The target was 6-carboxy-5,6,7,8-tetrahydropterin synthase from a Planctomycetota bacterium. The site took in a strand near its N-terminus, a second strand further along the chain, and nearby loops.

Target sequence: MEAHRARLQPGSGPAVAGTAERGRLPLRGILRRRRLNTVYIGRLYRFNAGHRLYRPDRDAEWNLKVFGKCSYEGGHGHNYDLEVVIRGNPDPVTGQVISPELLDSIVRDKVIEPIDHRNLNEILESGSAPPPTTEVLIADIWSRLADSIPPPASLQLLRILETEKNLFEYSGPV

The starting design was a 67-residue minibinder: MGEVERQEVIVEGDVAILEVYYKDGSYVIMPLDMSKMTKEEIEKVLKYFNPKLSYEELKKIHDKYRN

Predicted complex (target, then binder):
């Protein structure tokens, strides 16, 4: 069976006359493996946080060798772009999966407010816990959101773009 | 959902996959089984996520490009 694509313009005459541009969703191809009658909703959020990558049970020389300048006292900050993907079947009466306002309030309350403008070592650190890398951060965000999405909708996927350069993806524990 | 910026339809047999991209950077991807879903079910999803696309327009695209 062969797939065919048709592009529909939004109906904006002057902008369309110049160009018709596809949005930049670098992960759209991955979402093409979706199931019938399931809707996938992606929403984007931004926050800033600092961290220091070090093990407090190791000396400064070891930390410098392993983490380099990321181990320097005082830490450093990143801008994070968080993509939250929800899956669900549309309500047969309303067509909704989850209201965008509800999803935004959940992400704000569980993720943005606790983390934005904070130090990840303070938020994620629990004694000998792993250093707060972006891999640790994305798994923590998953744990904050997964049970907060009201059924029958559910969390499908998280993506984090760190300082517009490093992309991380997580779909939950195995 | 917000204001639609652009949309695409991908036809794969009985399924029309609707991708809607909103001006705030959010998006929705809807695989719609045109053979199993009723017109009314499809219209409700379209009304909520992409009110600028009618069922008739979607069916015309699907009929044109299905296998």
């Amino acid at each position: 069976m062969e797939a065919h694509r048709a592009r529909l313009q939004p109906g904006s005459g002057p902008a369309v006359a110049g160009t018709a541009e596809r949005g930049r969703l670098p992960l759209r191809g991955i979402l093409r493996r979706r199931r019938l009658n399931t809707v996938y909703i992606g929403r984007l959020y931004r926050f800033n946080a600092g961290h220091r990558l070090y093990r407090p049970d190791r000396d400064a020389e070891w930390n410098l060798k392993v983490f380099g300048k990321c181990s320097y006292e005082g830490g450093h900050g990143h801008n994070y772009d968080l993509e939250v993907v929800i899956r669900g079947n549309p309500d047969p009466v309303t067509g909704q999966v989850i209201s965008p306002e509800l999803l935004d309030s959940i992400v704000r309350d569980k993720v943005i407010e606790p983390i934005d403008h904070r130090n990840l070592n303070e938020i994620l650190e629990s004694g000998s816990a792993p250093p707060p890398t972006t891999e640790v951060l994305i798994a923590d965000i998953w744990s904050r959101l997964a049970d907060s999405i009201p059924p029958p909708a559910s969390l499908q996927l998280l993506r984090i773009l760190e300082t517009e350069k490093n992309l991380f993806e997580y779909s939950g524990p195995v | 959902m917000g204001e639609v910026e652009r949309q695409e339809v991908i036809v794969e047999g009985d399924v029309a996959i609707l991708e809607v991209y909103y001006k705030d950077g959010s998006y929705v991807i809807m695989p719609l089984d045109m053979s199993k879903m009723t017109k009314e079910e499809i219209e409700k999803v379209l009304k909520y996520f992409n009110p600028k696309l009618s069922y008739e327009e979607l069916k015309k695209i699907h009929d044109k490009y299905r296998n």

Structures and binding outcomes alike were predicted in silico, with a model judging each interface, and none was measured.

At the start, binder strand 1 paired with the backbone of target H4, A6 and L8, strand 3 paired with target N37, Y40 and G42, and helix 1 lay against the target's P90–Q96 loop. A script chose the substitutions, always applying them to the best design so far. Every substitution below belongs to the binder.

V11→L + Y27→F was predicted to be damaging relative to the start. On strand 1, leucine kept valine's backbone hydrogen bond to target H4. On strand 3, phenylalanine still rested against target G42 and E83 but lacked the hydroxyl that had bonded to E83. That loss may have contributed, though neither substitution was tested alone.

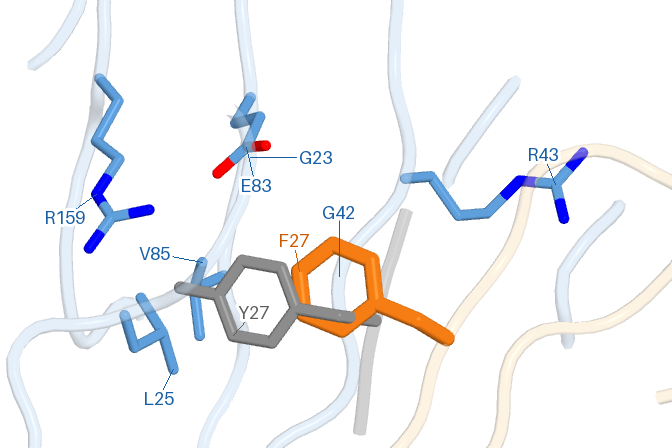
Y27→F near target G42 and E83, with the old side chain in gray, the new one in orange and target residues in blue. Throughout, dashed lines are the polar contacts of just the one model drawn; the discussion ignores those that don't recur across predictions.

R6→E + V11→Y + G25→F also came out as damaging in the prediction. Binder R6 on strand 1 had bonded to the backbone of target E21 while sitting near the like-charged R22. Glutamate instead formed salt bridges with target R7 and R24. Binder Y11 kept the backbone pairing, and F25 on strand 3 reached target T19. However, binder E8 and E19 lost their bridges to target R7 and R5, respectively, so the new charge pairs may merely have replaced existing ones.

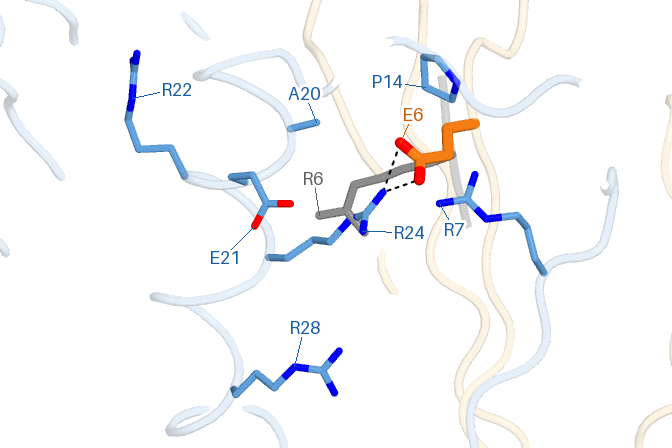
R6→E with target R7, E21, R22 and R24.

E5→F + E8→D was predicted to be tolerated, with no real change, and the starting design stayed in place. Binder E5 had only grazed target P10, and phenylalanine found no lasting partner. Aspartate at position 8 retained the salt bridges to target R5 and R7, suggesting that a shorter acid could serve these arginines too.

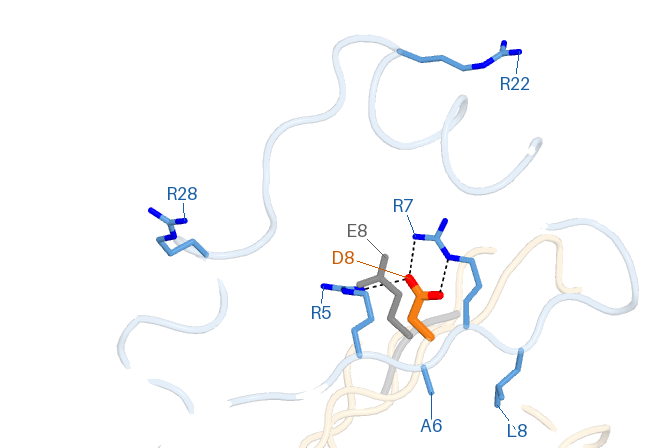
E8→D beside target R5 and R7.

The model rated E8→D + I17→L + F49→L as damaging. Binder D8 again kept its bridges, and position 17 on strand 2 was marginal with either side chain. On helix 1, F49 had nestled against target V39 and I41, whereas leucine scarcely reached V39. Since E8→D had just been tolerated, poorer filling of this hydrophobic patch was a likely cause.

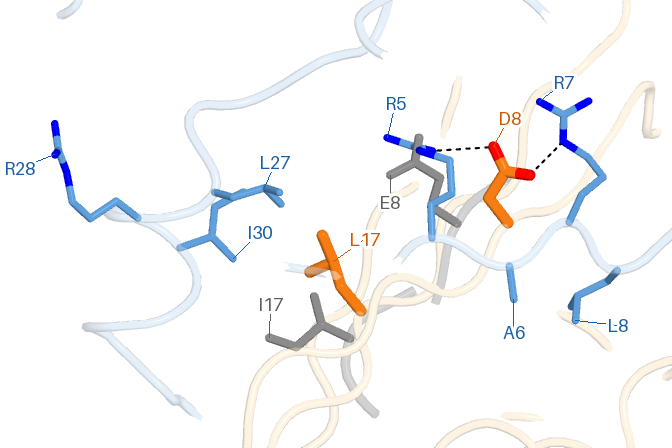
E8→D and I17→L with target R5, R7, L27 and I30.

For E12→Q + I29→D, the predicted effect was damaging. Binder position 12 stayed against target A3. On strand 3, aspartate preserved isoleucine's contact with target L31 and its backbone bond to Y40, and added a salt bridge to R34. Stripping water from a charge beside a leucine is costly, and the bridge may not have repaid that cost.

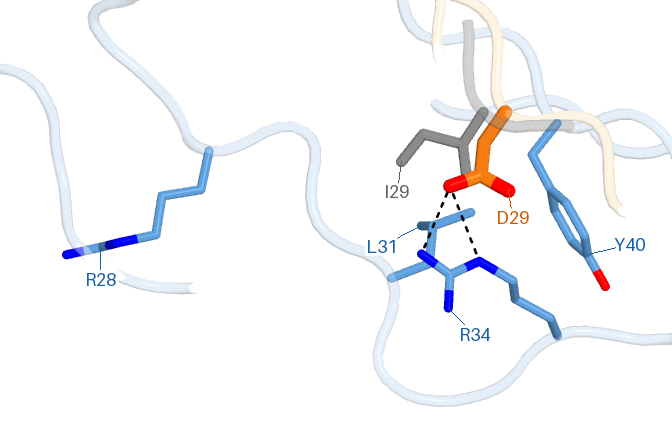
I29→D among target L31, R34 and Y40.

Y21→M + V45→A + Y48→L was computed to be damaging too. Binder position 21 on strand 2 had little contact before or after. On helix 1, alanine gave up valine's contact with target P90, while L48 lay against target P90 and G95 in place of tyrosine's G95 and Q96. Binder K44 also lost its bond to target P92, and F49 its contact with target I41, suggesting a less well seated helix.

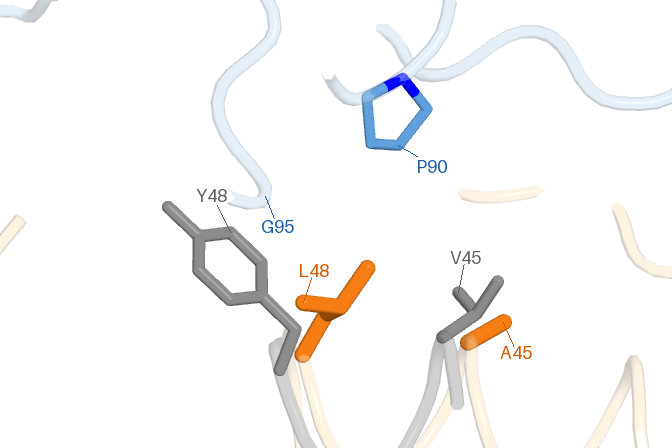
Y48→L and V45→A near target P90 and G95, with the old binder overlaid on the new pose.

K44→N + V45→T was predicted to be advantageous and became the best design so far, so both substitutions were carried forward. On helix 1, asparagine kept lysine's hydrogen bond to the backbone of target P92 but lost the packing against V93. Threonine only brushed target V39 and P90, where valine had rested on P90. Compact polar side chains can suit a loop with exposed backbone, but these contacts did not explain the gain.

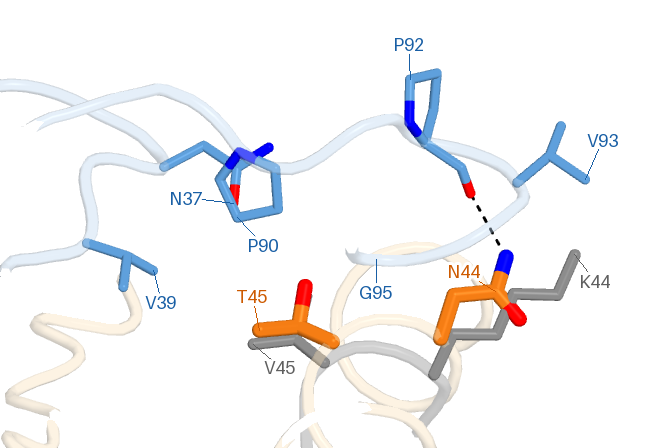
K44→N and V45→T with target V39, P90, P92 and V93.

Against this new reference, E5→R + I29→Q + K36→E was predicted to be severely damaging. Binder E5 and the loop residue K36 had only faint contacts to lose. Binder I29, however, now lay against target L25 and L27, and glutamine lost that packing while keeping the backbone bond to target Y40. Together with the aspartate result, this suggested that position 29 needed a hydrophobic side chain.

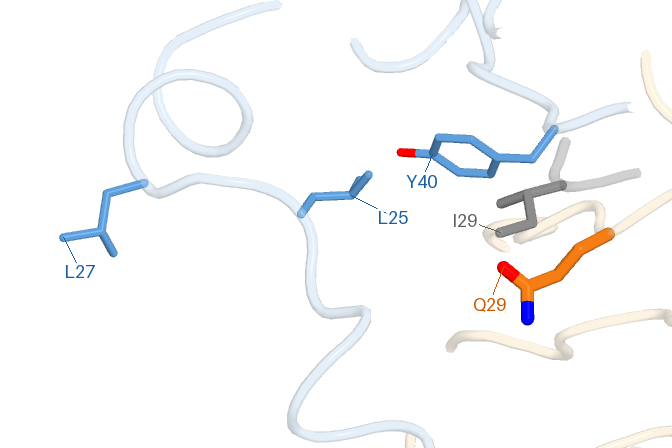
I29→Q near target L25, L27 and Y40.

A strongly damaging prediction also followed V9→I + E12→Q + F49→M. Isoleucine kept valine's contacts with target A6 and L8, binder position 12 moved from target L31 to A3, and methionine only skimmed the target V39 and I41 patch that phenylalanine had covered. The binder shifted, losing contacts with target N37, Y40 and Q96. As with leucine at 49, removing the aromatic ring was a plausible cause, although extra bulk at 9 could have contributed.

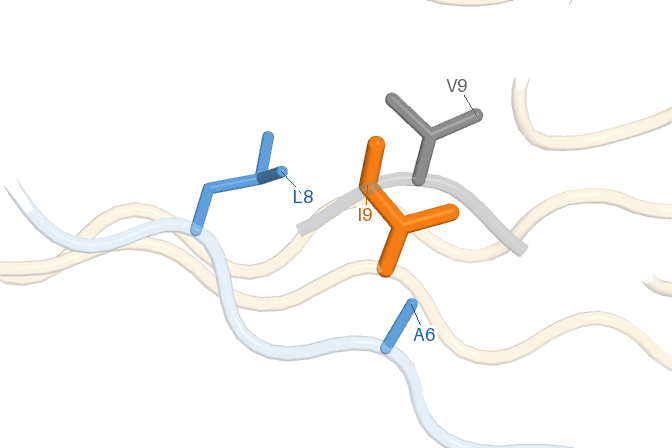
V9→I beside target A6 and L8.

E8→V + M37→I + N44→K was expected to be damaging. Valine lost binder E8's salt bridge to target R5 and its packing on R7, and neighbouring binder Q7 lost its backbone bond to target L8. Loop position 37 still touched target N37. The restored lysine at 44 did not keep asparagine's bond to target P92, so either strand 1 or helix 1 could have been responsible.

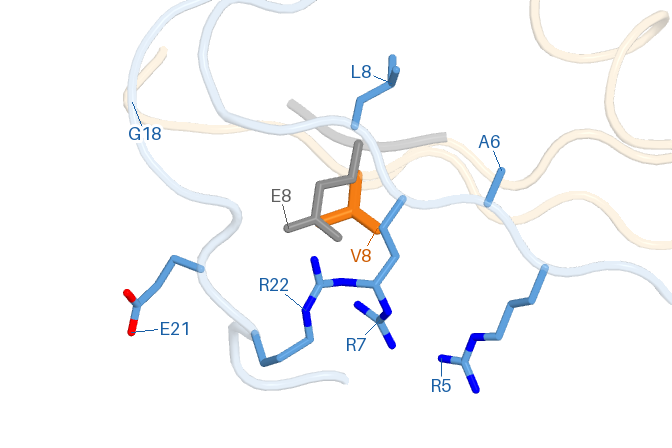
E8→V with target R5, R7 and L8.

With E8→G + K60→E, the model again indicated a damaging change. Position 60 on helix 2 made no stable target contact in either form. Glycine removed binder E8's interactions with target R5 and R7, the pose moved, and binder V9 came away from target L8. Both the missing charge and glycine's poor strand propensity may have mattered.

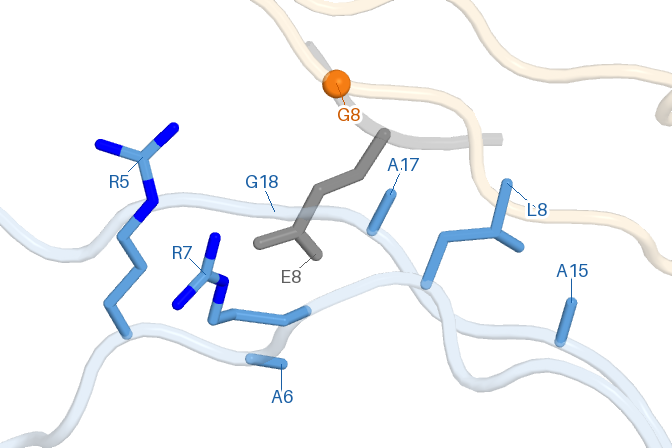
E8→G alongside target R5, A6, R7 and L8.

I10→D + S26→E + Y48→H was predicted to be damaging. Binder E26 added a salt bridge to target R43, which serine had simply touched, and histidine exchanged tyrosine's bond to target Q96 for bonds to the backbone of T94 and G95. Meanwhile, binder position 10 moved from target R5 to A6 and R7, and in the shifted pose binder E8 lost its hold on both arginines. Disturbing strand 1 may have outweighed the new polar contacts.

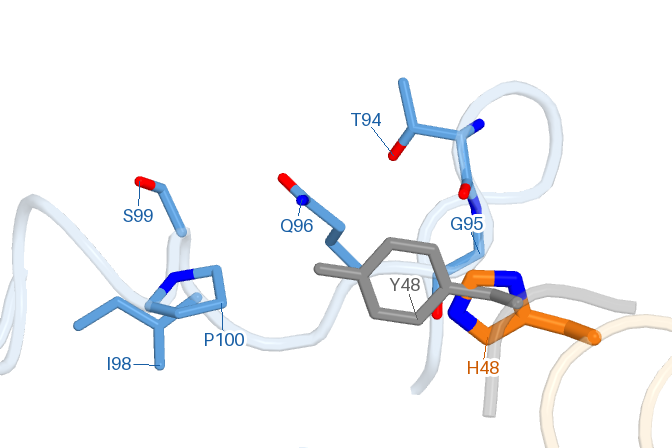
Y48→H near target T94, G95 and Q96.

Y27→F + P31→T was tolerated in the prediction, about level with the best design so far, and was not kept. Phenylalanine again lost the hydrogen bond to target E83, but here touched target L27 and V85. Binder P31 had leaned on target Y40, whereas threonine paired with the backbone of target N37 and T38. The tyrosine hydroxyl was apparently dispensable here, perhaps because the added strand pairing compensated.

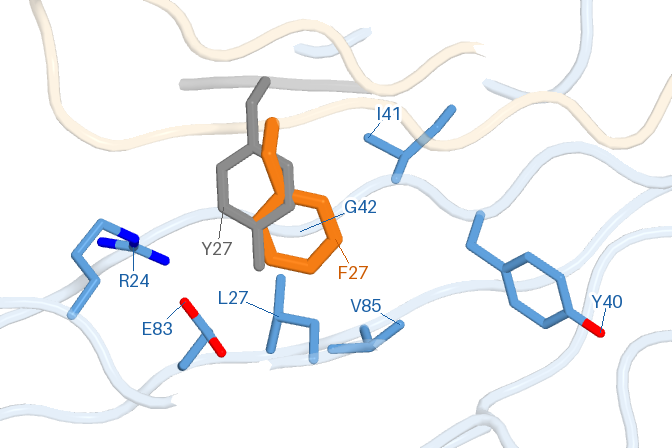
Y27→F among target L27, G42, E83 and V85.

The computed effect of E5→M + E8→Y was damaging. Neither new side chain held a target contact, so a glancing touch on target Q9 disappeared along with the interactions with R5 and R7. The binder moved, and its V9 left target L8. Tyrosine thus joined valine and glycine in pointing to a need for an acid at position 8.

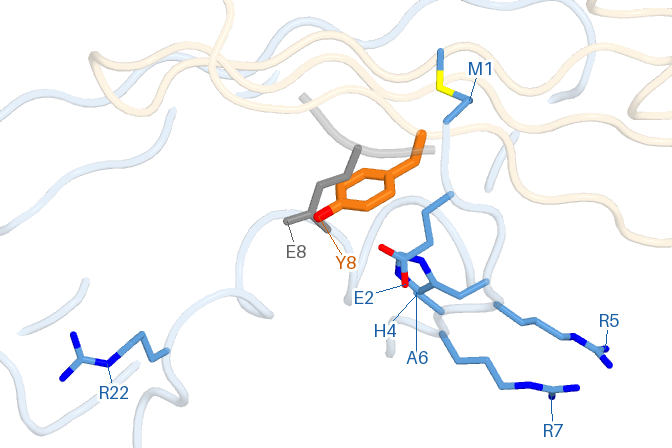
E8→Y with target R5 and R7.

P31→E + M37→V + Y48→Q was predicted to be advantageous, and all three were carried forward in the new best design so far. On strand 3, glutamate traded proline's contact with target Y40 for packing on L31 and a backbone bond to T38, without forming a salt bridge. Binder V37 touched target L36 as well as N37, and Q48 stayed against target G95 and Q96, though without tyrosine's hydrogen bond. Binder V28, I29 and E41 gained contacts with target I41, Y40 and P92, respectively. Proline lacks a backbone NH, so replacing it may have helped the strands pair. Yet threonine had also paired there without an overall gain, and no single substitution could be credited.

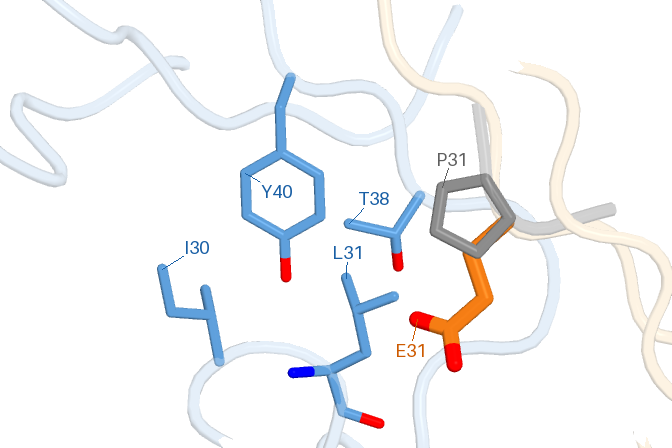
P31→E near target L31, T38 and Y40.

R6→L + I10→L was modelled as tolerated, making little difference, and was not adopted. Leucine at 6 removed a positive charge near target R7 but made only fleeting contact with target L8, Q9 and P10. Leucine at 10 lay against target R5 as isoleucine had. The apparent charge repulsion had therefore probably cost little.

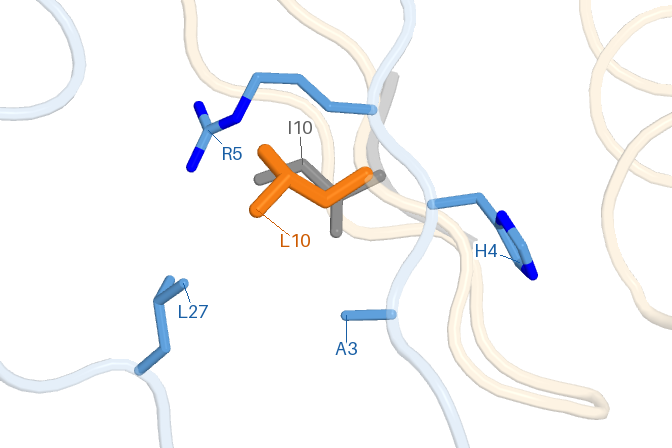
I10→L beside target A3, H4 and R5.

Q7→M + Y21→L was likewise predicted to be tolerated, leaving the best design so far unchanged. Methionine lost binder Q7's backbone pairing and packing with target L8 and its bond to target Q9, while position 21 remained out of contact. Binder E19 also lost its bridge to target R5. The contacts did not explain why these losses mattered so little.

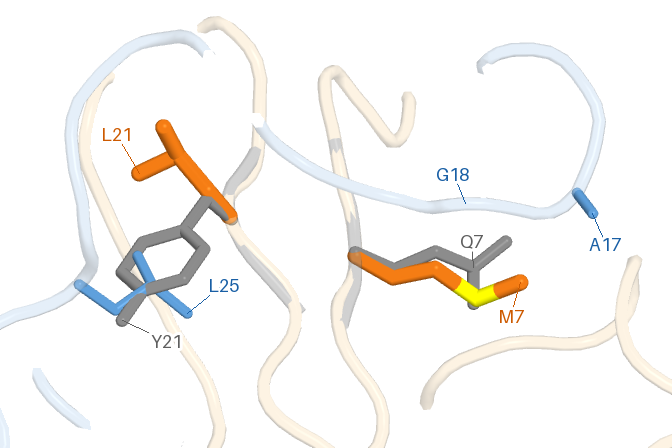
Q7→M and Y21→L with target A17, G18 and L25, the old binder superimposed on the new pose.

The best design overall carried P31→E + M37→V + K44→N + V45→T + Y48→Q. It was predicted to bind far better than the start, with a confidently modelled interface.

Its sequence was: MGEVERQEVIVEGDVAILEVYYKDGSYVIMELDMSKVTKEEIENTLKQFNPKLSYEELKKIHDKYRN

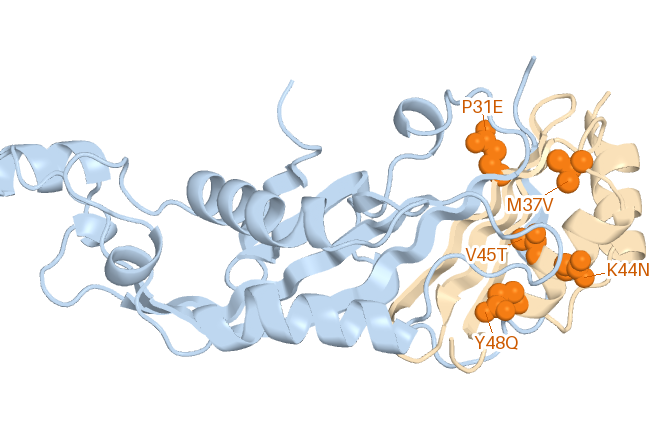
The whole final complex, with the target in pale blue, the binder in pale orange and side chains that differ from the start as orange spheres.

Although every substitution was tested alongside others, the predictions favored a recognizable kind of binder: one that paired strand 1 with target H4–L8 and strand 3 with target T38–G42. The clearest side-chain preferences were an acid at binder position 8 facing target R5 and R7, a hydrophobic residue such as isoleucine at 29 near target L27 and Y40, and phenylalanine at 49 against target V39, I41 and V97. The predictions also favored N44 with T45 beside the target's P90–Q96 loop, and the combination of a backbone-pairing E31, a compact V37 and a polar Q48. They argued against removing the acid at 8, making 29 polar, swapping the ring at 49 for leucine or methionine, and adding salt bridges at the expense of existing strand 1 contacts.